Engineer: The target is bacterial 7,8-dihydroneopterin aldolase: MPRDLVRLKNMLFHAHHGYWDEERRVGQRFEVDVELFLDVKKAAASDHIRDTIDLYKVYQSVERVVTRKQFKLVETLAEAIAATLLKKFPITEVNVCVRKPNSPVPGICDGIEVEIYRDKAGDAR
The starting antibody Fv, numbered sequentially along each chain, is: VH: EVQLVESGGGLVQPGGSLRLSCAASGFTRSSAYMHWVRQAPGKGLEWVASINTNNGNTYYADSVKGRFTISADTSKNTAYLQMNSLRAEDTAVYYCARFEYKRGGRLNSYWGQGTLVTVSS VL: DIQMTQSPSSLSASVGDRVTITCRASQSIYNALAWYQQKPGKAPKLLIYSASKLKSGVPSRFSGSRSGTDFTLTISSLQPEDFATYYCQQDLTPYLTFGQGTKVEIK
How does it sit?

Analyst: In CDR-H3, heavy Y101, R103 and G104 meet target strand residues L12, R29, E31, R99 and E113. CDR-L1 lies against the target's N102–P104 loop, while CDR-L3 touches target H14, V26 and Q28 and forms a salt bridge from light D91 to target R29. All structures and binding effects here are computed estimates, untested by experiment.

Engineer: Which way, if any, does heavy S31N move predicted binding?

Analyst: Upward, making this the reference. The CDR-H1 serine has no stable contact, whereas asparagine hydrogen-bonds to the backbone of target N10 and packs against target L12. Its longer reach probably helps, though contacts also shift elsewhere.

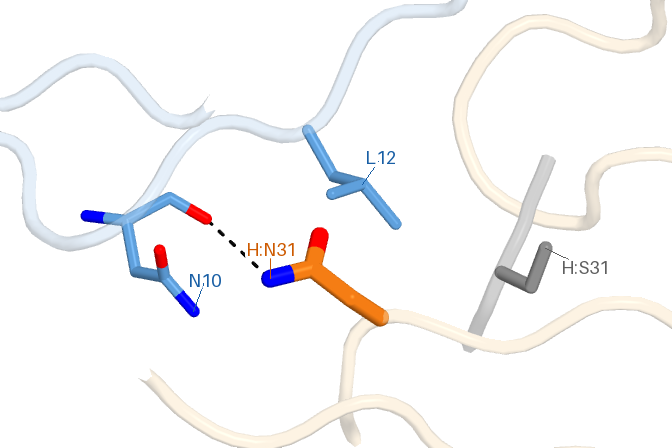
Heavy S31N beside target N10 and L12, with the old side chain gray, the new one orange and target residues blue. These views use one predicted model apiece and draw its polar contacts as dashes; some don't hold up in repeat predictions, and the text doesn't count them.

Engineer: How would you categorise heavy R103E + light P94H?

Analyst: Strongly affinity-reducing in the prediction, with no reliable pose. In the reference, heavy R103 pairs with target E113, despite lying near positive target R99, and light P94 rests on target H14. Glutamate could repel E113, and histidine could loosen CDR-L3; either may be responsible.

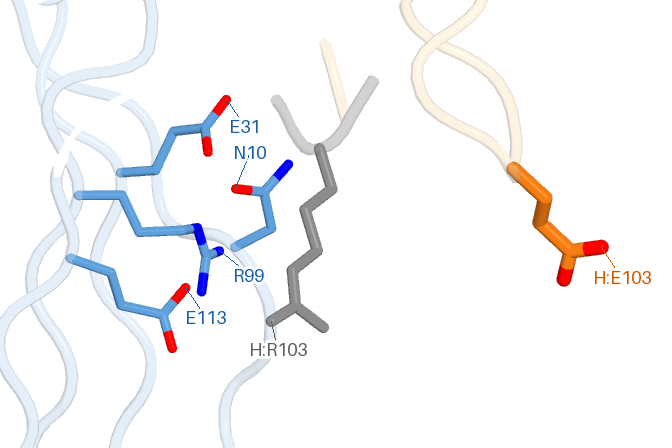
Heavy R103E overlaid on the earlier pose, with target N10, E31, R99 and E113.

Engineer: Does heavy Y101F + light L92W give better predicted affinity than the reference?

Analyst: No, far poorer, and its placement is uncertain. Heavy Y101 packs against target L12 and R29 and hydrogen-bonds to R29; light L92 leans on target Q28. Losing the hydroxyl or crowding in a tryptophan might explain it.

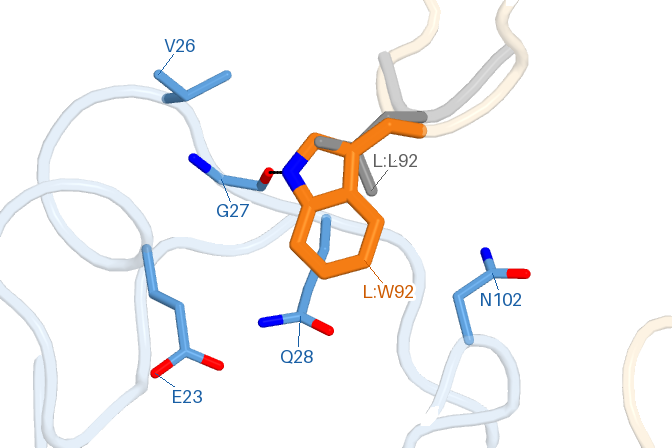
Light L92W with target E23, V26, G27, Q28 and N102.

Engineer: Where does heavy Y33L + G105A take binding?

Analyst: Downward, in the model. Heavy Y33 in CDR-H1 grazes target L12 and H14, and the heavy G105 backbone hydrogen-bonds to target E31. Neither replacement holds a contact, and light N31 loses its bond to target N102, suggesting a wider disturbance.

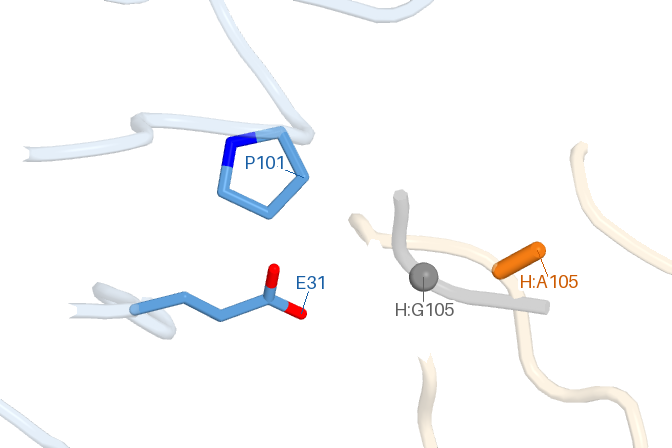
Heavy G105A with target E31 and P101.

Engineer: Which category fits light K53S + L92P + P94R?

Analyst: Predicted to be sharply affinity-reducing, without a trustworthy pose. Serine cannot keep the CDR-L2 lysine's salt bridge to target D110. Moving proline within CDR-L3 may also reshape the loop that meets target Q28 and H14.

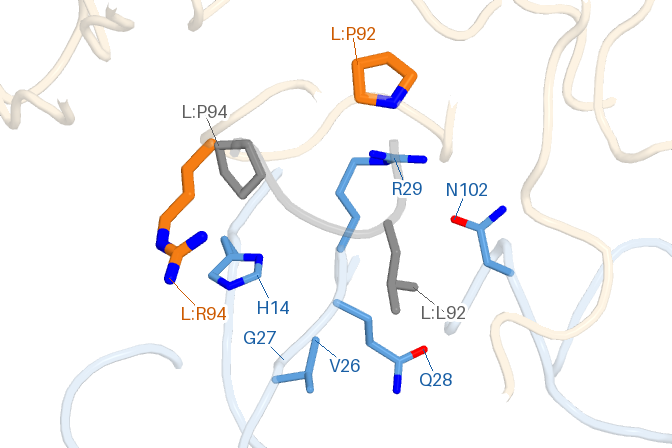
Light L92P + P94R overlaid on the earlier pose, with target H14, V26, G27, Q28, R29 and N102.

Engineer: Does heavy R29Y + N52F beat the reference?

Analyst: Yes, predicted affinity is better, and it becomes the reference. Tyrosine brushes target N10, where arginine has no lasting contact. In CDR-H2, phenylalanine packs against target L12, which asparagine only skims. Covering that hydrophobic leucine is a plausible gain, though the substitutions are not separated.

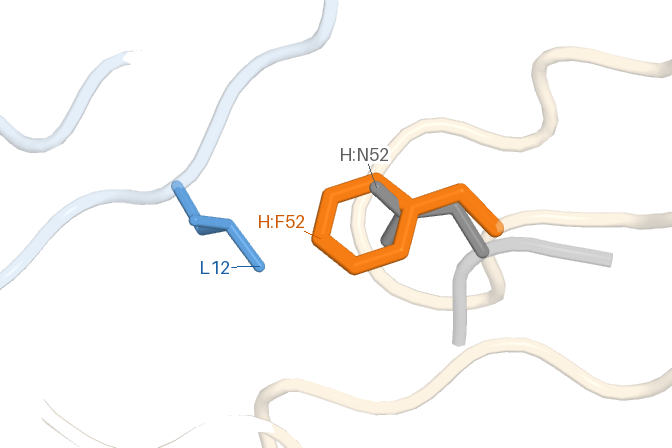
Heavy N52F with target L12.

Engineer: In what direction does heavy Y59K + light Y30F + light L92V move binding?

Analyst: Upward in the prediction, so all three carry forward in the new reference. Heavy K59 gives up tyrosine's faint touch on target H14. Light F30 loses tyrosine's hydrogen bond to target E23 but packs along target E22, E23 and Q28. Light V92 keeps target Q28, adds target V26 and makes a backbone hydrogen bond to target H14. Light N31 also gains a backbone-to-backbone bond with target N102, so the smaller side chains may let the light chain settle closer.

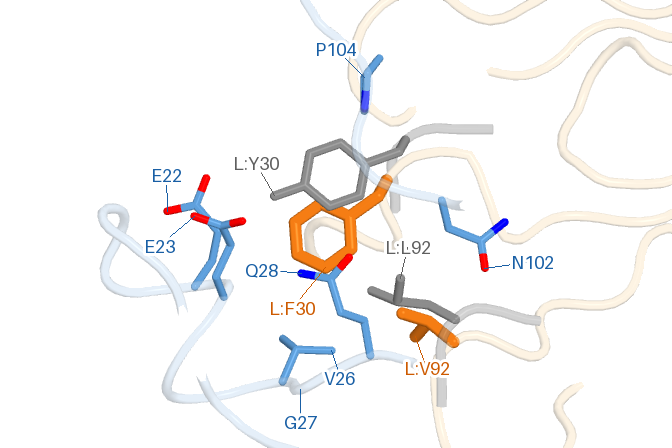
Light Y30F + L92V with target E22, E23, V26, G27, Q28, N102 and P104.

Engineer: How do you classify heavy Y29R + heavy Y101R + light F30M?

Analyst: Severely affinity-reducing, by prediction, with no dependable pose. It removes aromatic residues that meet target N10, L12, R29 and the E22–E23 helix. Arginine at heavy 101 could also repel target R29, but no single cause is isolated.

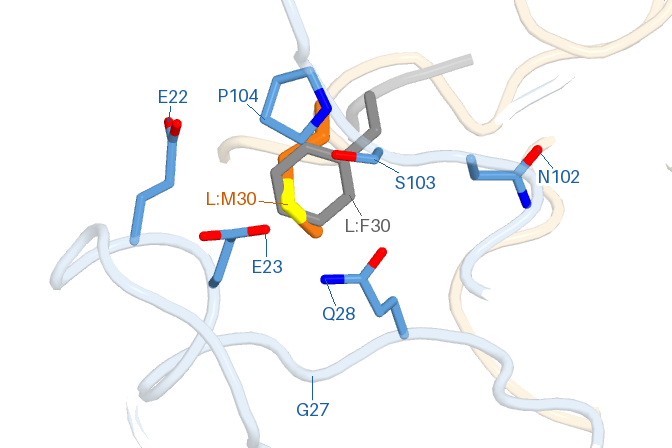
Light F30M with target E22, E23, G27, Q28, N102, S103 and P104.

Engineer: Is affinity better with heavy Y101R + heavy G104D + light T93D?

Analyst: No, it is predicted to be much poorer, and the pose is again unresolved. Besides replacing the tyrosine, this puts an acid where the heavy G104 backbone bonds to acidic target E31, inviting repulsion. Light T93 only grazes target H14 and V26.

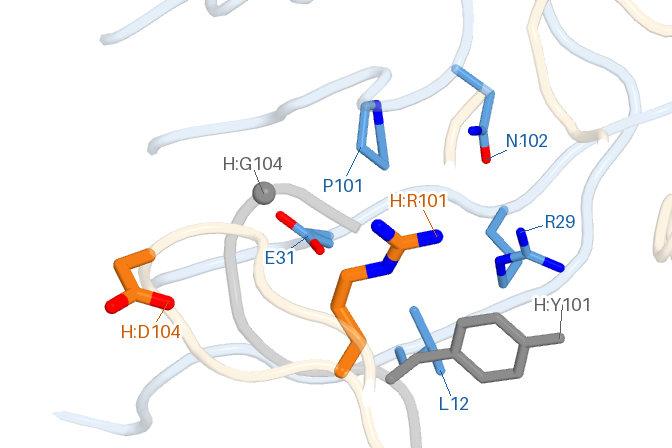
Heavy Y101R + G104D overlaid on the earlier pose, with target L12, R29, E31, P101 and N102.

Engineer: Does heavy G105A + light F30L + light K53R shift binding either way?

Analyst: Predicted binding stays about level, and the reference stands. Heavy A105 keeps the bond to target E31 this time and adds target P101, so alanine can fit. Light L30 retains target Q28 and trades target E22 and E23 for N102. Light R53 loses lysine's now marginal contact with target D110. Gains and losses may cancel.

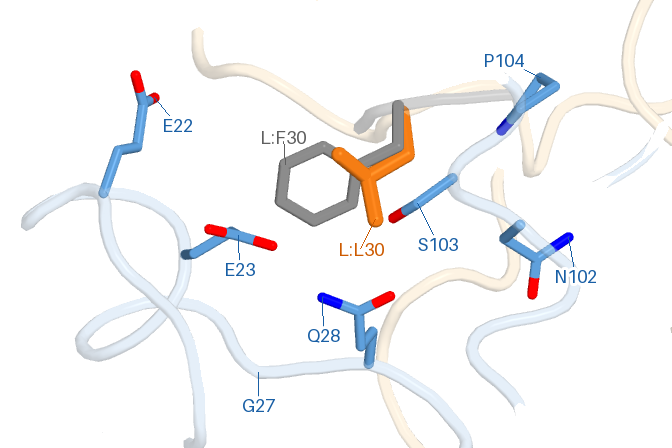
Light F30L with target E22, E23, G27, Q28, N102, S103 and P104.

Engineer: What category does light N31A fall into?

Analyst: Affinity-reducing, as modelled. Asparagine packs against target N102 and P104 and bonds backbone to backbone with N102; alanine only grazes N102. The asparagine side chain probably positions the backbone for that bond.

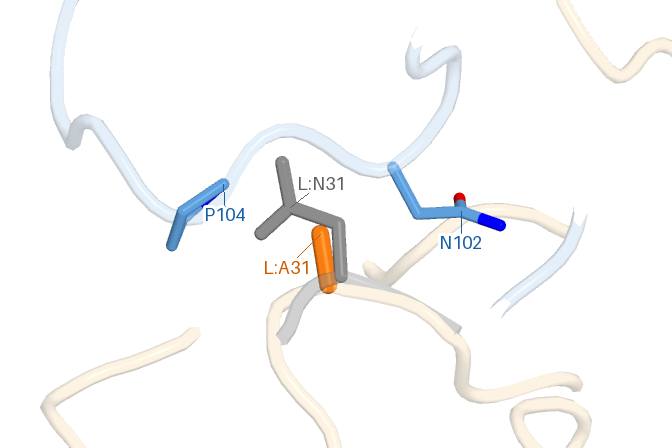
Light N31A with target N102 and P104.

Engineer: Does light V92I improve on the reference?

Analyst: No, expected affinity is about equal, so valine stays. Isoleucine preserves valine's contacts and reaches target N102, while light F30 loses target Q28. Either beta-branched side chain seems to fit.

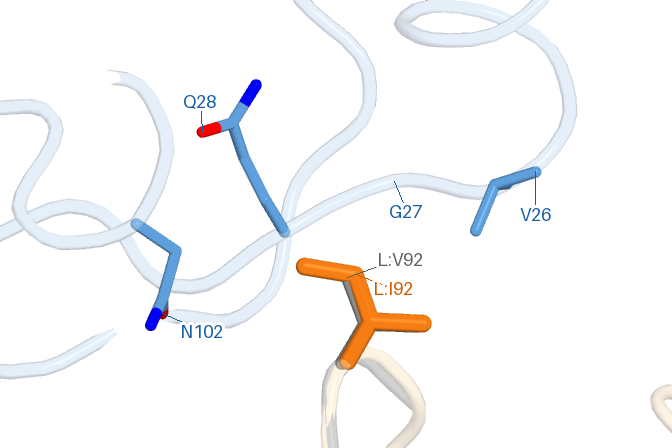
Light V92I with target V26, G27, Q28 and N102.

Engineer: Which way does heavy Y33A + light P94Q send binding?

Analyst: Downward, the prediction says. Glutamine still packs against target H14, but alanine loses tyrosine's slight contact there. Heavy F52 also leaves target L12, and new hydrogen bonds from heavy N54 apparently do not compensate. Heavy Y33 may support its neighbours.

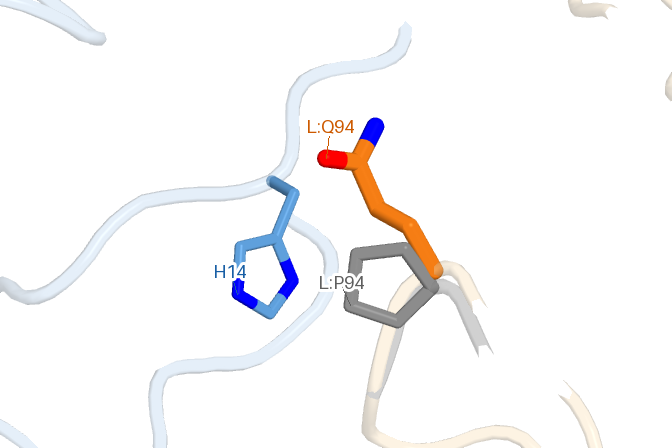
Light P94Q with target H14.

Engineer: How does heavy F52L + light N31R classify?

Analyst: As affinity-reducing in the model. Leucine only skims target L12. Arginine brushes much of the target stretch from P101 to G111 but loses asparagine's backbone bond and close packing. Scattered touches seem a poor substitute for a snug fit.

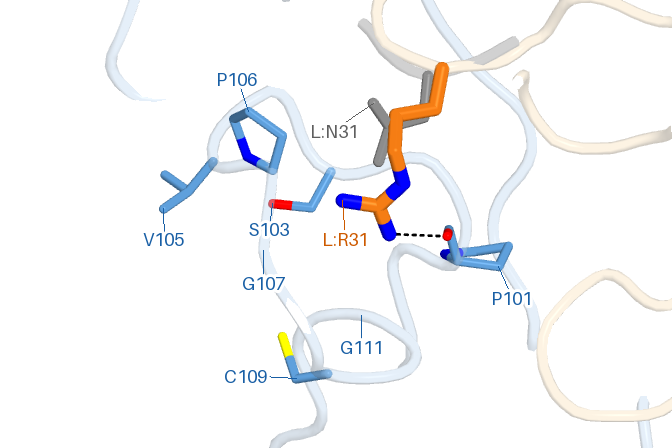
Light N31R with target P101, S103, V105, P106, G107, C109 and G111.

Engineer: Does heavy Y101H offer better affinity than the reference?

Analyst: No, poorer predicted affinity. Histidine still packs against target L12 and R29, and light Q27 gains a hydrogen bond to target R25, so the contacts do not explain the drop.

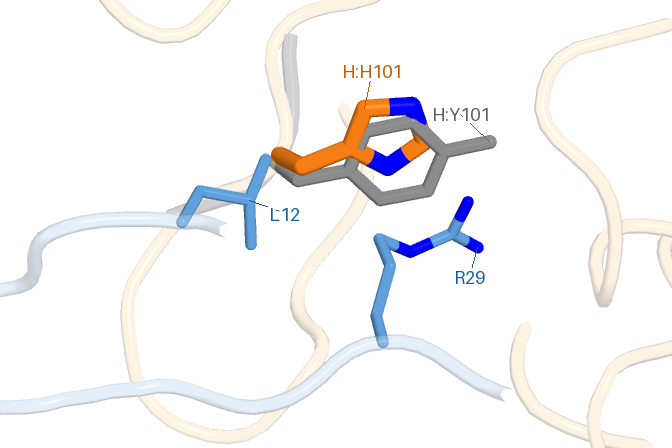
Heavy Y101H with target L12 and R29.

Engineer: Which design is best overall?

Analyst: The one carrying heavy R29Y + S31N + N52F + Y59K and light Y30F + L92V. It has a confidently modelled interface and is predicted to bind far better than the start: VH: EVQLVESGGGLVQPGGSLRLSCAASGFTYSNAYMHWVRQAPGKGLEWVASIFTNNGNTKYADSVKGRFTISADTSKNTAYLQMNSLRAEDTAVYYCARFEYKRGGRLNSYWGQGTLVTVSS VL: DIQMTQSPSSLSASVGDRVTITCRASQSIFNALAWYQQKPGKAPKLLIYSASKLKSGVPSRFSGSRSGTDFTLTISSLQPEDFATYYCQQDVTPYLTFGQGTKVEIK

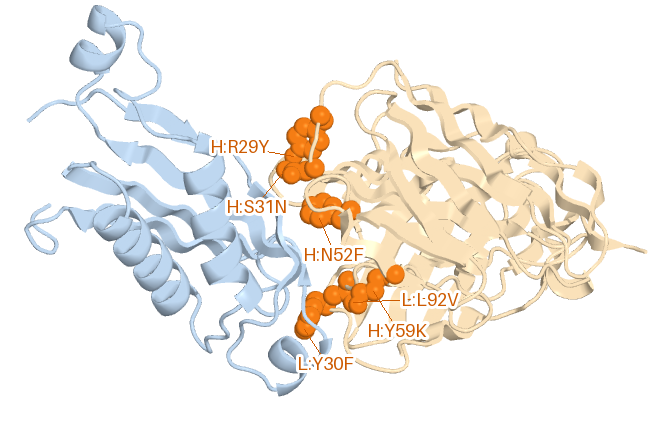
The final complex, with the target pale blue, the binder pale orange and side chains changed from the start as orange spheres.

Engineer: What does this target want from a binder?

Analyst: The predictions favor asparagine at heavy 31, reaching target N10 and L12; tyrosine at heavy 101, across target L12 and R29; and asparagine at light 31, against the target's N102 loop. Single substitutions support each. Light 92 suits valine or isoleucine beside target V26 and Q28.

Combined substitutions suggest, less firmly, aromatics at heavy 29, 33 and 52, a hydrophobic residue at light 30, proline at light 94, and small residues at heavy 104 and 105 for backbone bonds to target E31. The salt bridge from light D91 to target R29 persists, though it is never varied.

The predictions argue against losing packing on target L12 or N102. With the cause less certain, they also disfavor acids at heavy 103 or 104, arginine at heavy 101, and tryptophan or proline at light 92.